Researcher: An arginine on a loop stands out in this target, an antitoxin Xre/MbcA/ParS-like toxin-binding domain-containing protein from Nocardiaceae.

The target sequence is: MATSRQPDLDIAKRLILDSLVVVDSTEVARILAPTAAASTLSVAQKRRLAGELIGLPVGARPNYLYPLFQFDTGPHKIHDVVRHANRRLFVNEDPYGAASWWLTPTDMLDGNSPLEDLEAGQLTEIAVDNVIDHARQGM

The starting minibinder, 63 residues long, is: MTEEKLRELLKGLGVTEEQIFEETVGMVMNALEKKDEATAIRVLEDAAKDQGIDYAEYVAAQQ

Structure prediction before any mutation:
């Protein structure tokens, strides 16, 4: 029956959230704009709406949790390769689909997920383009 | 604070971009549901600051 399929979608989103370390918009602002002169909460909103940053909607009202892997905490920025990939993935339109892309192993990366290569310091913008373009060709 | 009064407050602050407006409403209402008044106030202060407005002065100027 159609209603029996809704828990499967909710379970998939929950598994994605459980697979990631996430932070709220206050922590995003502390990472990216740590001074009081910067607007703390609009920083996360603007980056998400620009397609640079995955924000995972949770709950009944607009509220977002942000996967921590996206931030290069030393220099207080979003990793350049992450911004590139997120723009290509249209993360504002499908944030859970984009998060799933980061977590999914692919033959294009020798069996690693994009996230695994990112964390190993091995993910390039060209590799991102190759993975995305290959998936679209198989559609 | 009611959601209706919150929406009027954000309009008075000049928050006009629809996605930012609705997200700000959501953040304040979620904070109030959790009894987290400090977060609700911080969201409102940031929304005002984006408009060039000092929130405390704005609220004080309202009768």
């Amino acid at each position: 029956m159609a209603t029996s399929r809704q828990p499967d979608l909710d379970i998939a989103k929950r598994l994605i959230l459980d697979s990631l370390v996430v932070v709220d918009s206050t922590e995003v602002a502390r990472i990216l704009a740590p001074t009081a002169a910067a607007s703390t909460l609009s920083v996360a909103q603007k980056r998400r709406l620009a397609g640079e940053l995955i924000g995972l909607p949770v709950g009944a009202r607009p509220n977002y949790l942000y996967p921590l892997f996206q931030f290069d905490t030393g220099p207080h920025k979003i990793h350049d390769v992450v911004r590139h990939a997120n723009r290509r993935l249209f993360v504002n339109e499908d944030p859970y689909g984009a998060a799933s892309w980061w977590l999914t192993p692919t033959d294009m990366l020798d069996g690693n997920s994009p996230l695994e290569d990112l964390e190993a310091g091995q993910l390039t913008e060209i590799a991102v383009d190759n993975v995305i373009d290959h998936a679209r060709q198989g559609m | 604070m009611t959601e209706e009064k919150l929406r009027e407050l954000l309009k008075g602050l000049g928050v006009t971009e629809e996605q930012i407006f609705e997200e700000t409403v959501g953040m304040v209402m979620n904070a109030l549901e959790k009894k987290d008044e400090a977060t609700a106030i911080r969201v409102l202060e940031d929304a005002a600051k984006d408009q060039g407005i000092d929130y405390a002065e704005y609220v004080a100027a309202q009768q």

Modeller: Every structure and outcome here is computed rather than measured, with each effect drawn from a comparison of predicted interfaces. Each candidate makes replacements in the incumbent, the best binder so far, and is judged against it.

Researcher: Say we put Glu3→Asp in helix 1 and Glu23→Ala in helix 2. Gain, loss, or no real change in binding?

Modeller: A predicted loss. Neither this candidate nor the starting design docks reliably, so contacts cannot explain it. The start remains the incumbent.

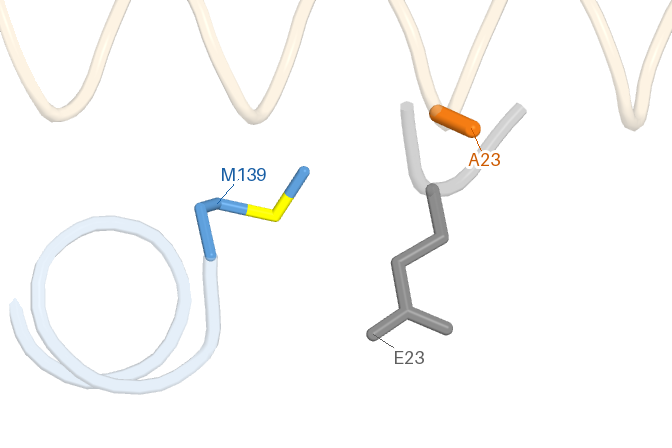
Glu23→Ala with target Met139, the old binder overlaid on the new pose; the old side chain is gray, the new one orange and target residues blue. The close-ups each come from a single predicted structure, whose polar contacts are dashed; the text goes by what most predictions agree on, which may be fewer bonds.

Researcher: Does Gly26→Asp, in helix 2, weaken or strengthen the grip?

Modeller: It strengthens the predicted grip and becomes the incumbent. The binder now has a credible pose, with Asp26 lying against target Arg61 in a salt bridge. Glycine has no side chain to offer, so the new carboxylate probably anchors the helix to that positive loop residue.

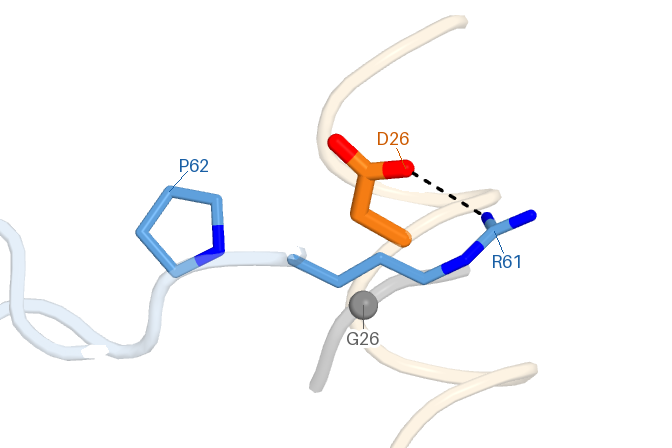
Gly26→Asp with target Arg61 and Pro62.

Researcher: Could Lys11→Arg, Ile20→Val and Arg42→Gly, one in each helix, boost affinity?

Modeller: No, predicted binding falls, and the pose becomes uncertain. In the incumbent, Ile20 rests against target Gln45 and Lys46, Arg42 grazes target Thr26 and Leu41, and Lys11 has no lasting contact. No single replacement can be blamed.

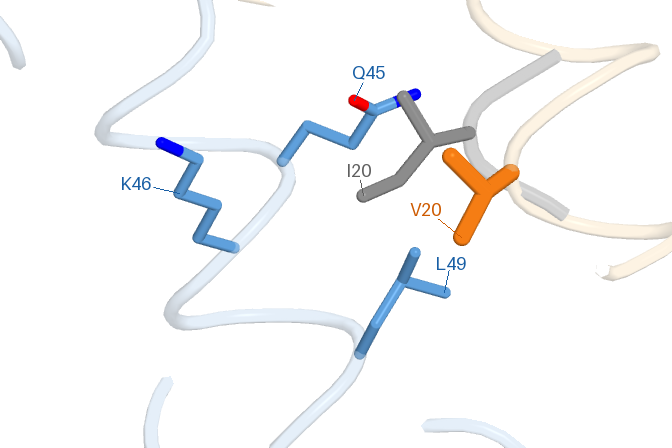
Ile20→Val with target Gln45, Lys46 and Leu49.

Researcher: Say we pair Ala31→Phe in helix 2 with Arg42→Gly. Gain, loss, or no change?

Modeller: A large predicted loss, with no dependable pose. Binder Ala31 has no steady partner on the target and binder Arg42 only brushes it, so the old contacts explain little.

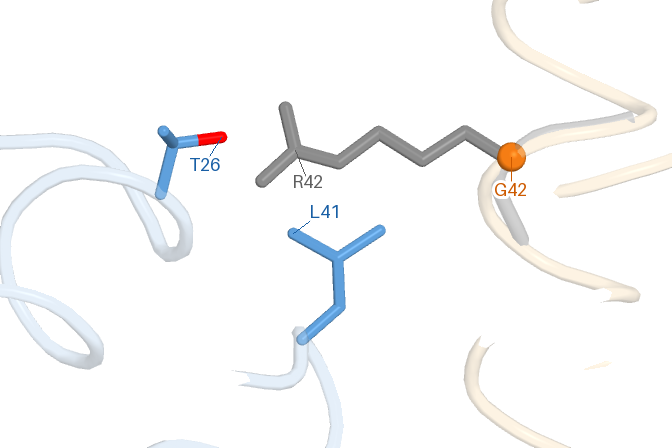
Arg42→Gly, overlaid on the earlier pose, with target Thr26 and Leu41.

Researcher: Do Lys5→Arg in helix 1, Glu23→Asp and Arg42→Gly weaken or strengthen the grip?

Modeller: They strengthen it in the prediction, and all three carry forward. The shorter Asp23 keeps the hydrogen bond to target Gln45 and the salt bridge to Arg48, but lies against target Gln45 and Leu49 instead of Tyr64. Binder position 5 still lacks steady contact, and Gly42 just skims target Leu41.

Elsewhere, binder Thr24 and Met27 engage target Gln45, and binder Asn30 hydrogen-bonds to the backbone of target Pro62. Binder Ile20 leaves target Lys46, and binder Lys49 leaves target Ala37 and Thr40. Helix 2 seems to settle differently, though the credit belongs to the set.

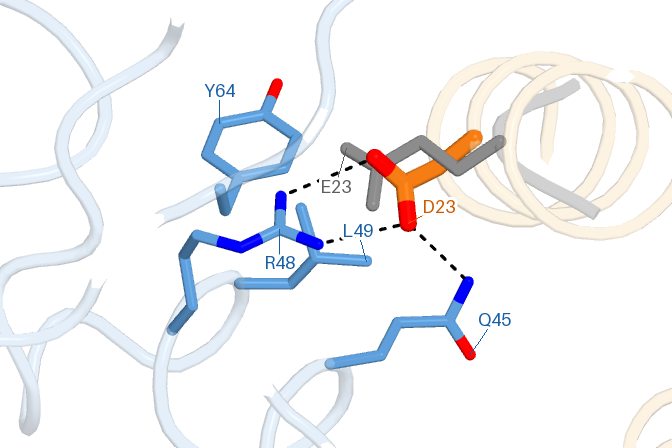
Glu23→Asp with target Gln45, Arg48, Leu49 and Tyr64.

Researcher: Could Asp23→Glu with Gly42→Lys boost affinity?

Modeller: No, binding is expected to drop. Glu23 keeps both polar partners but trades target Leu49 for Tyr64, while binder Lys42 finds no steady contact. Hydrogen bonds disappear from binder Thr24 to target Gln45, and from binder Asn30 and Asp46 to the backbone of target Pro62 and Ser42, respectively. Binder Lys49 regains its packing and Asp50 bonds to target Ser42, apparently without compensating. This partial reversal suggests the shorter acid fits better.

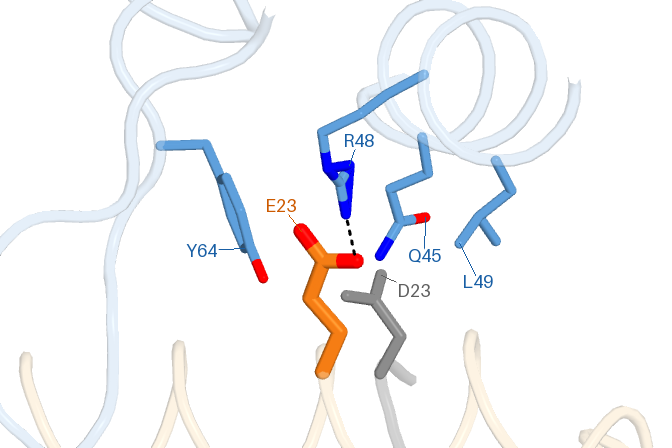
Asp23→Glu with target Gln45, Arg48, Leu49 and Tyr64.

Researcher: Say we introduce Val25→Met and Asn30→Tyr in helix 2, plus Asp46→Leu in helix 3. Gain or loss?

Modeller: A large computed loss, leaving no trustworthy pose. Binder Val25 only grazes target Arg61, but binder Asn30 bonds to the backbone of target Arg61 and Pro62, and binder Asp46 to target Ser42 and the Leu41 backbone. Tyrosine may be too bulky, and leucine's side chain cannot hydrogen-bond.

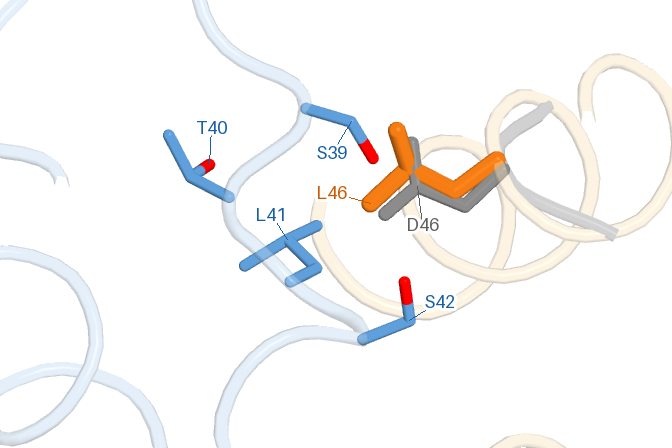
Asp46→Leu, overlaid on the earlier pose, with target Ser39, Leu41 and Ser42.

Researcher: Do Val43→Ser and Asp50→Lys, both in helix 3, loosen or tighten the grip?

Modeller: They loosen the modelled grip greatly, and placement becomes unreliable. Binder Val43 lightly touches target Leu41, while Asp50 forms a salt bridge with target Lys46. Reversing that charge plausibly turns attraction into repulsion.

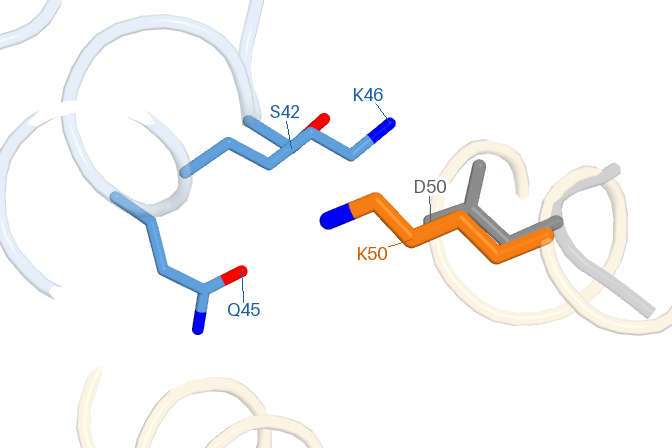
Asp50→Lys, overlaid on the earlier pose, with target Ser42, Gln45 and Lys46.

Researcher: Could Thr24→Ala in helix 2 and Asp46→Trp raise affinity?

Modeller: No, predicted binding falls steeply, with no settled pose. Alanine lacks the hydroxyl that Thr24 can offer target Gln45, and tryptophan puts a large ring where a small acid bonds to target Ser42. Either could be responsible.

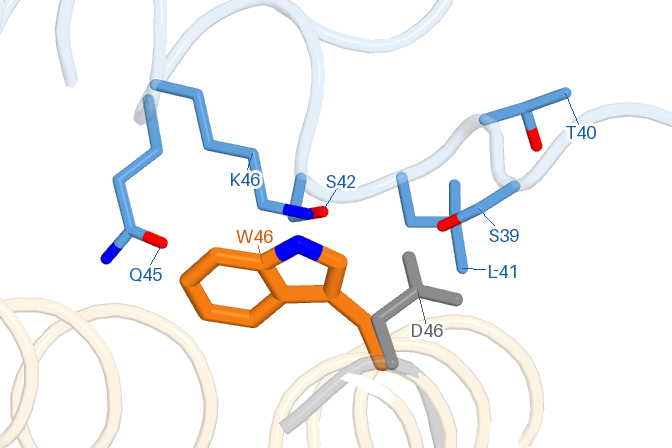
Asp46→Trp, overlaid on the earlier pose, with target Ser39, Leu41 and Ser42.

Researcher: Say we make Asp50→Leu alone. Gain, loss, or no change?

Modeller: A large predicted loss, and the docking is no longer convincing. Leucine is similar in size but cannot pair with target Lys46, which suggests that the negative charge itself matters here.

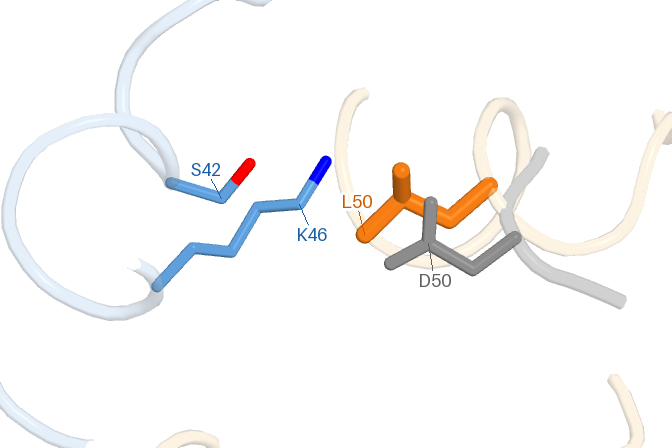
Asp50→Leu with target Ser42 and Lys46.

Researcher: Does Glu3→Val weaken or strengthen the grip?

Modeller: It weakens the predicted grip severely, leaving the pose in doubt. Binder Glu3 forms a salt bridge with target Arg61, which valine cannot do. That arginine apparently needs this acid as well as binder Asp26.

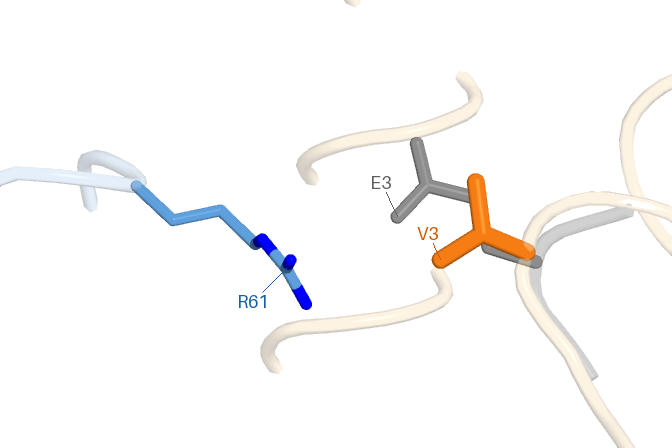
Glu3→Val with target Arg61.

Researcher: Could Lys11→Arg, with Thr39→Ser in helix 3, boost affinity?

Modeller: Yes, predicted binding improves, and both join the incumbent. Binder position 11 still has no steady contact, and Ser39 grazes target Leu41 as threonine does. Binder Val43, however, now packs against that leucine. The smaller serine may make room, although neither replacement is isolated.

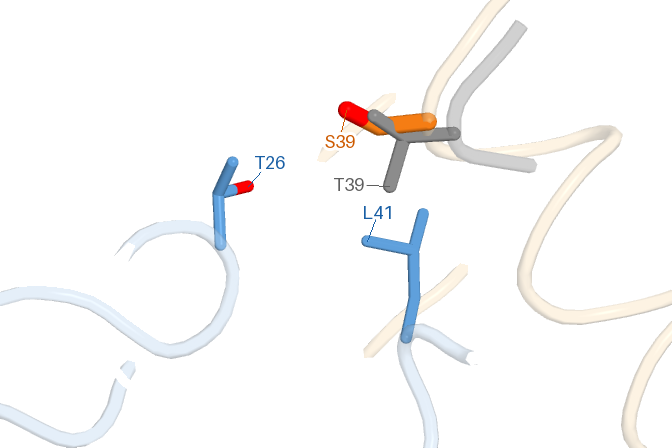
Thr39→Ser with target Thr26 and Leu41.

Researcher: Say we combine Asp23→Ser, Asp46→Ser and Asp50→Tyr. Gain or loss?

Modeller: A large modelled loss, without a reliable pose. The candidate removes the acids paired with target Arg48 and Lys46 and alters the residue against target Ser42. Lost charge pairing is a likely cause.

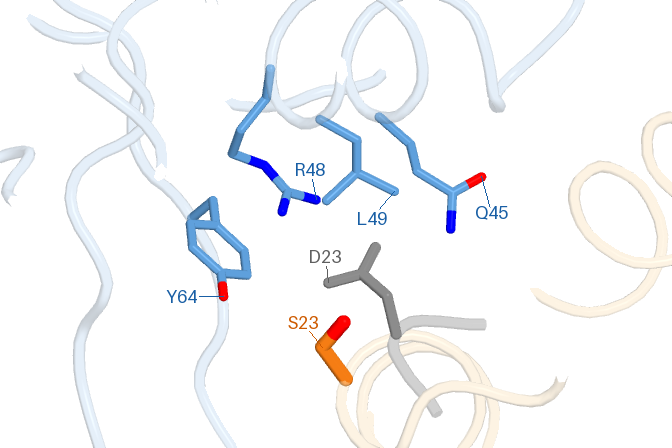
Asp23→Ser, overlaid on the earlier pose, with target Gln45, Arg48 and Leu49.

Researcher: Do Asp26→Phe and Lys34→Thr, both in helix 2, loosen or tighten the grip?

Modeller: The predicted grip is far looser, and the pose is unresolved. Binder Lys34 merely brushes target Asn63, so the likelier cause is losing the salt bridge from Asp26 to target Arg61. An aromatic ring can stack on arginine, but nothing suggests that it compensates here.

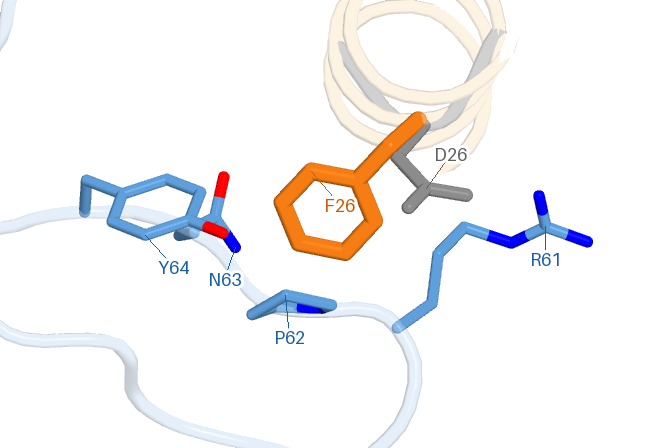
Asp26→Phe, overlaid on the earlier pose, with target Arg61, Pro62 and Asn63.

Researcher: Could Glu3→Trp, Thr24→Ser and Asp50→Tyr improve affinity?

Modeller: No, computed binding drops sharply, with no clear placement. Serine keeps a hydroxyl that might reach target Gln45, but the aromatics cannot form salt bridges with target Arg61 and Lys46. That fits the losses from replacing either acid alone.

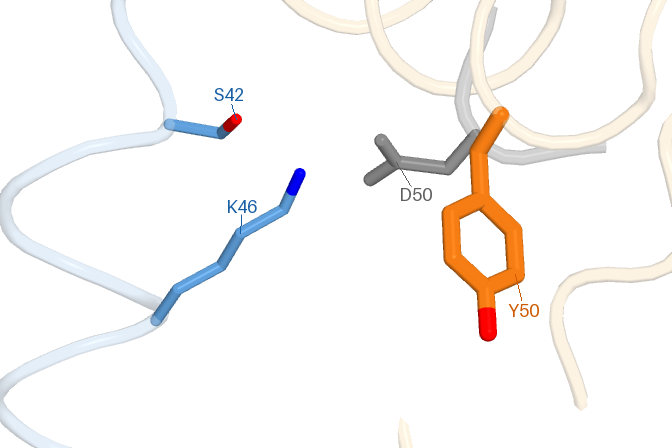
Asp50→Tyr, overlaid on the earlier pose, with target Ser42 and Lys46.

Researcher: Say we introduce Asp23→Gly, Ser39→Arg and Asp46→Phe. Gain, loss, or no change?

Modeller: A large predicted loss, and docking is uncertain. Glycine removes the side chain that meets target Gln45, Arg48 and Leu49, and may destabilize helix 2. The other replacements could crowd target Leu41 and Ser42.

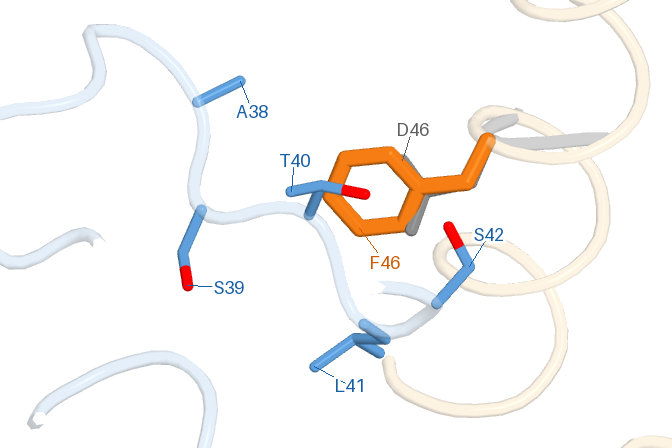
Asp46→Phe, overlaid on the earlier pose, with target Ser39, Leu41 and Ser42.

Researcher: Do Leu13→Phe in helix 1 and Ile20→Val weaken or strengthen the grip?

Modeller: They strengthen the modelled grip, giving a new incumbent. The contacts don't show why: binder position 13 has no steady target partner before or after, and position 20 still only skims target Gln45 and Leu49.

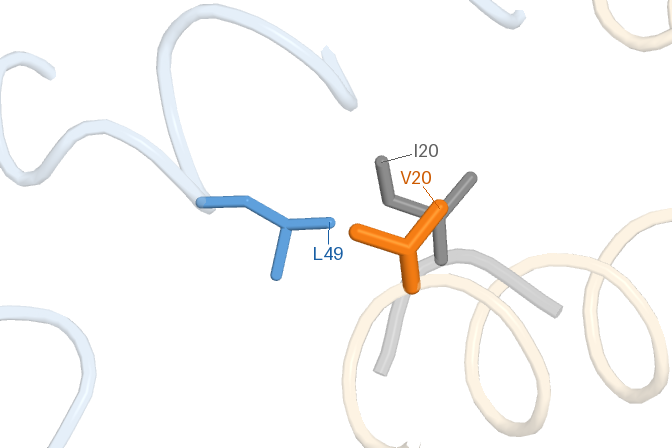
Ile20→Val with target Leu49.

Researcher: Could Arg5→Lys, with Asp26→Gly and Met27→Asp in helix 2, boost affinity?

Modeller: No, expected binding is much weaker, with no credible pose. Binder Arg5 has no lasting contact, but Asp26 pairs with target Arg61, and binder Met27 lies against target Leu41 and Gln45. Moving the acid along by one residue probably sacrifices both the salt bridge and nonpolar packing.

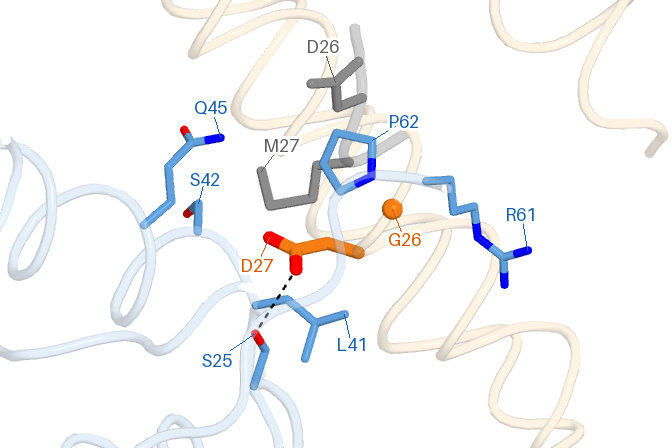
Met27→Asp and Asp26→Gly with target Leu41, Gln45 and Arg61.

Researcher: Say we make Gln19→Arg and Asn30→Gly in helix 2, plus Asp46→Lys. Gain or loss?

Modeller: A large predicted loss, and the pose cannot be trusted. In the incumbent, Gln19 rests on target Leu49 and bonds to target Asn92, Asn30 holds the target loop's backbone, and Asp46 bonds to target Ser42. All are at risk, and added positive charge probably suits this basic surface poorly.

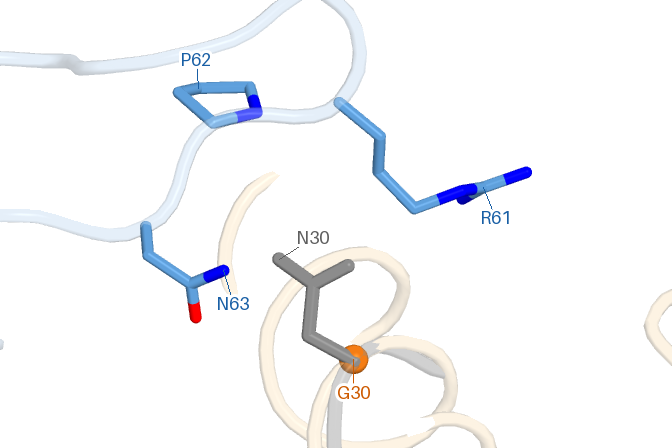
Asn30→Gly, overlaid on the earlier pose, with target Arg61, Pro62 and Asn63.

Researcher: Which design is best overall?

Modeller: The incumbent carrying Lys5→Arg, Lys11→Arg, Leu13→Phe, Ile20→Val, Glu23→Asp, Gly26→Asp, Thr39→Ser and Arg42→Gly. It is predicted to bind far better than the start, with a confidently modelled interface.

Its sequence is: MTEERLRELLRGFGVTEEQVFEDTVDMVMNALEKKDEASAIGVLEDAAKDQGIDYAEYVAAQQ

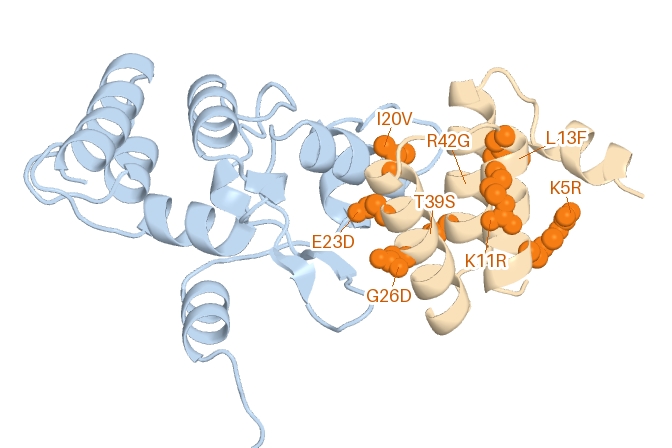
The final complex, with the target pale blue, the binder pale orange and side chains that differ from the start as orange spheres.

Researcher: What does this target want from a binder?

Modeller: The predictions favor acids facing its positive residues: binder Glu3 and Asp26 at target Arg61, binder Asp50 at target Lys46, and binder Asp23 at target Arg48. Single replacements support the first three, while the preference for aspartate over glutamate at 23 is inferred from combinations.

Around those charges, they favor hydrogen-bonding side chains: binder Gln19 for target Asn92, Thr24 for target Gln45, Asn30 for the target loop's backbone and Asp46 for target Ser42. Nonpolar binder Met27 and Val43, with the small Ser39, cover target Leu41, and binder Met29 lies against target Arg61. These roles rest on modelled contacts and, at most, combined replacements, so they are less certain.

The predictions argue against neutralizing or reversing the interface acids, putting bulky side chains at binder positions 30 and 46, or placing a charge against target Leu41.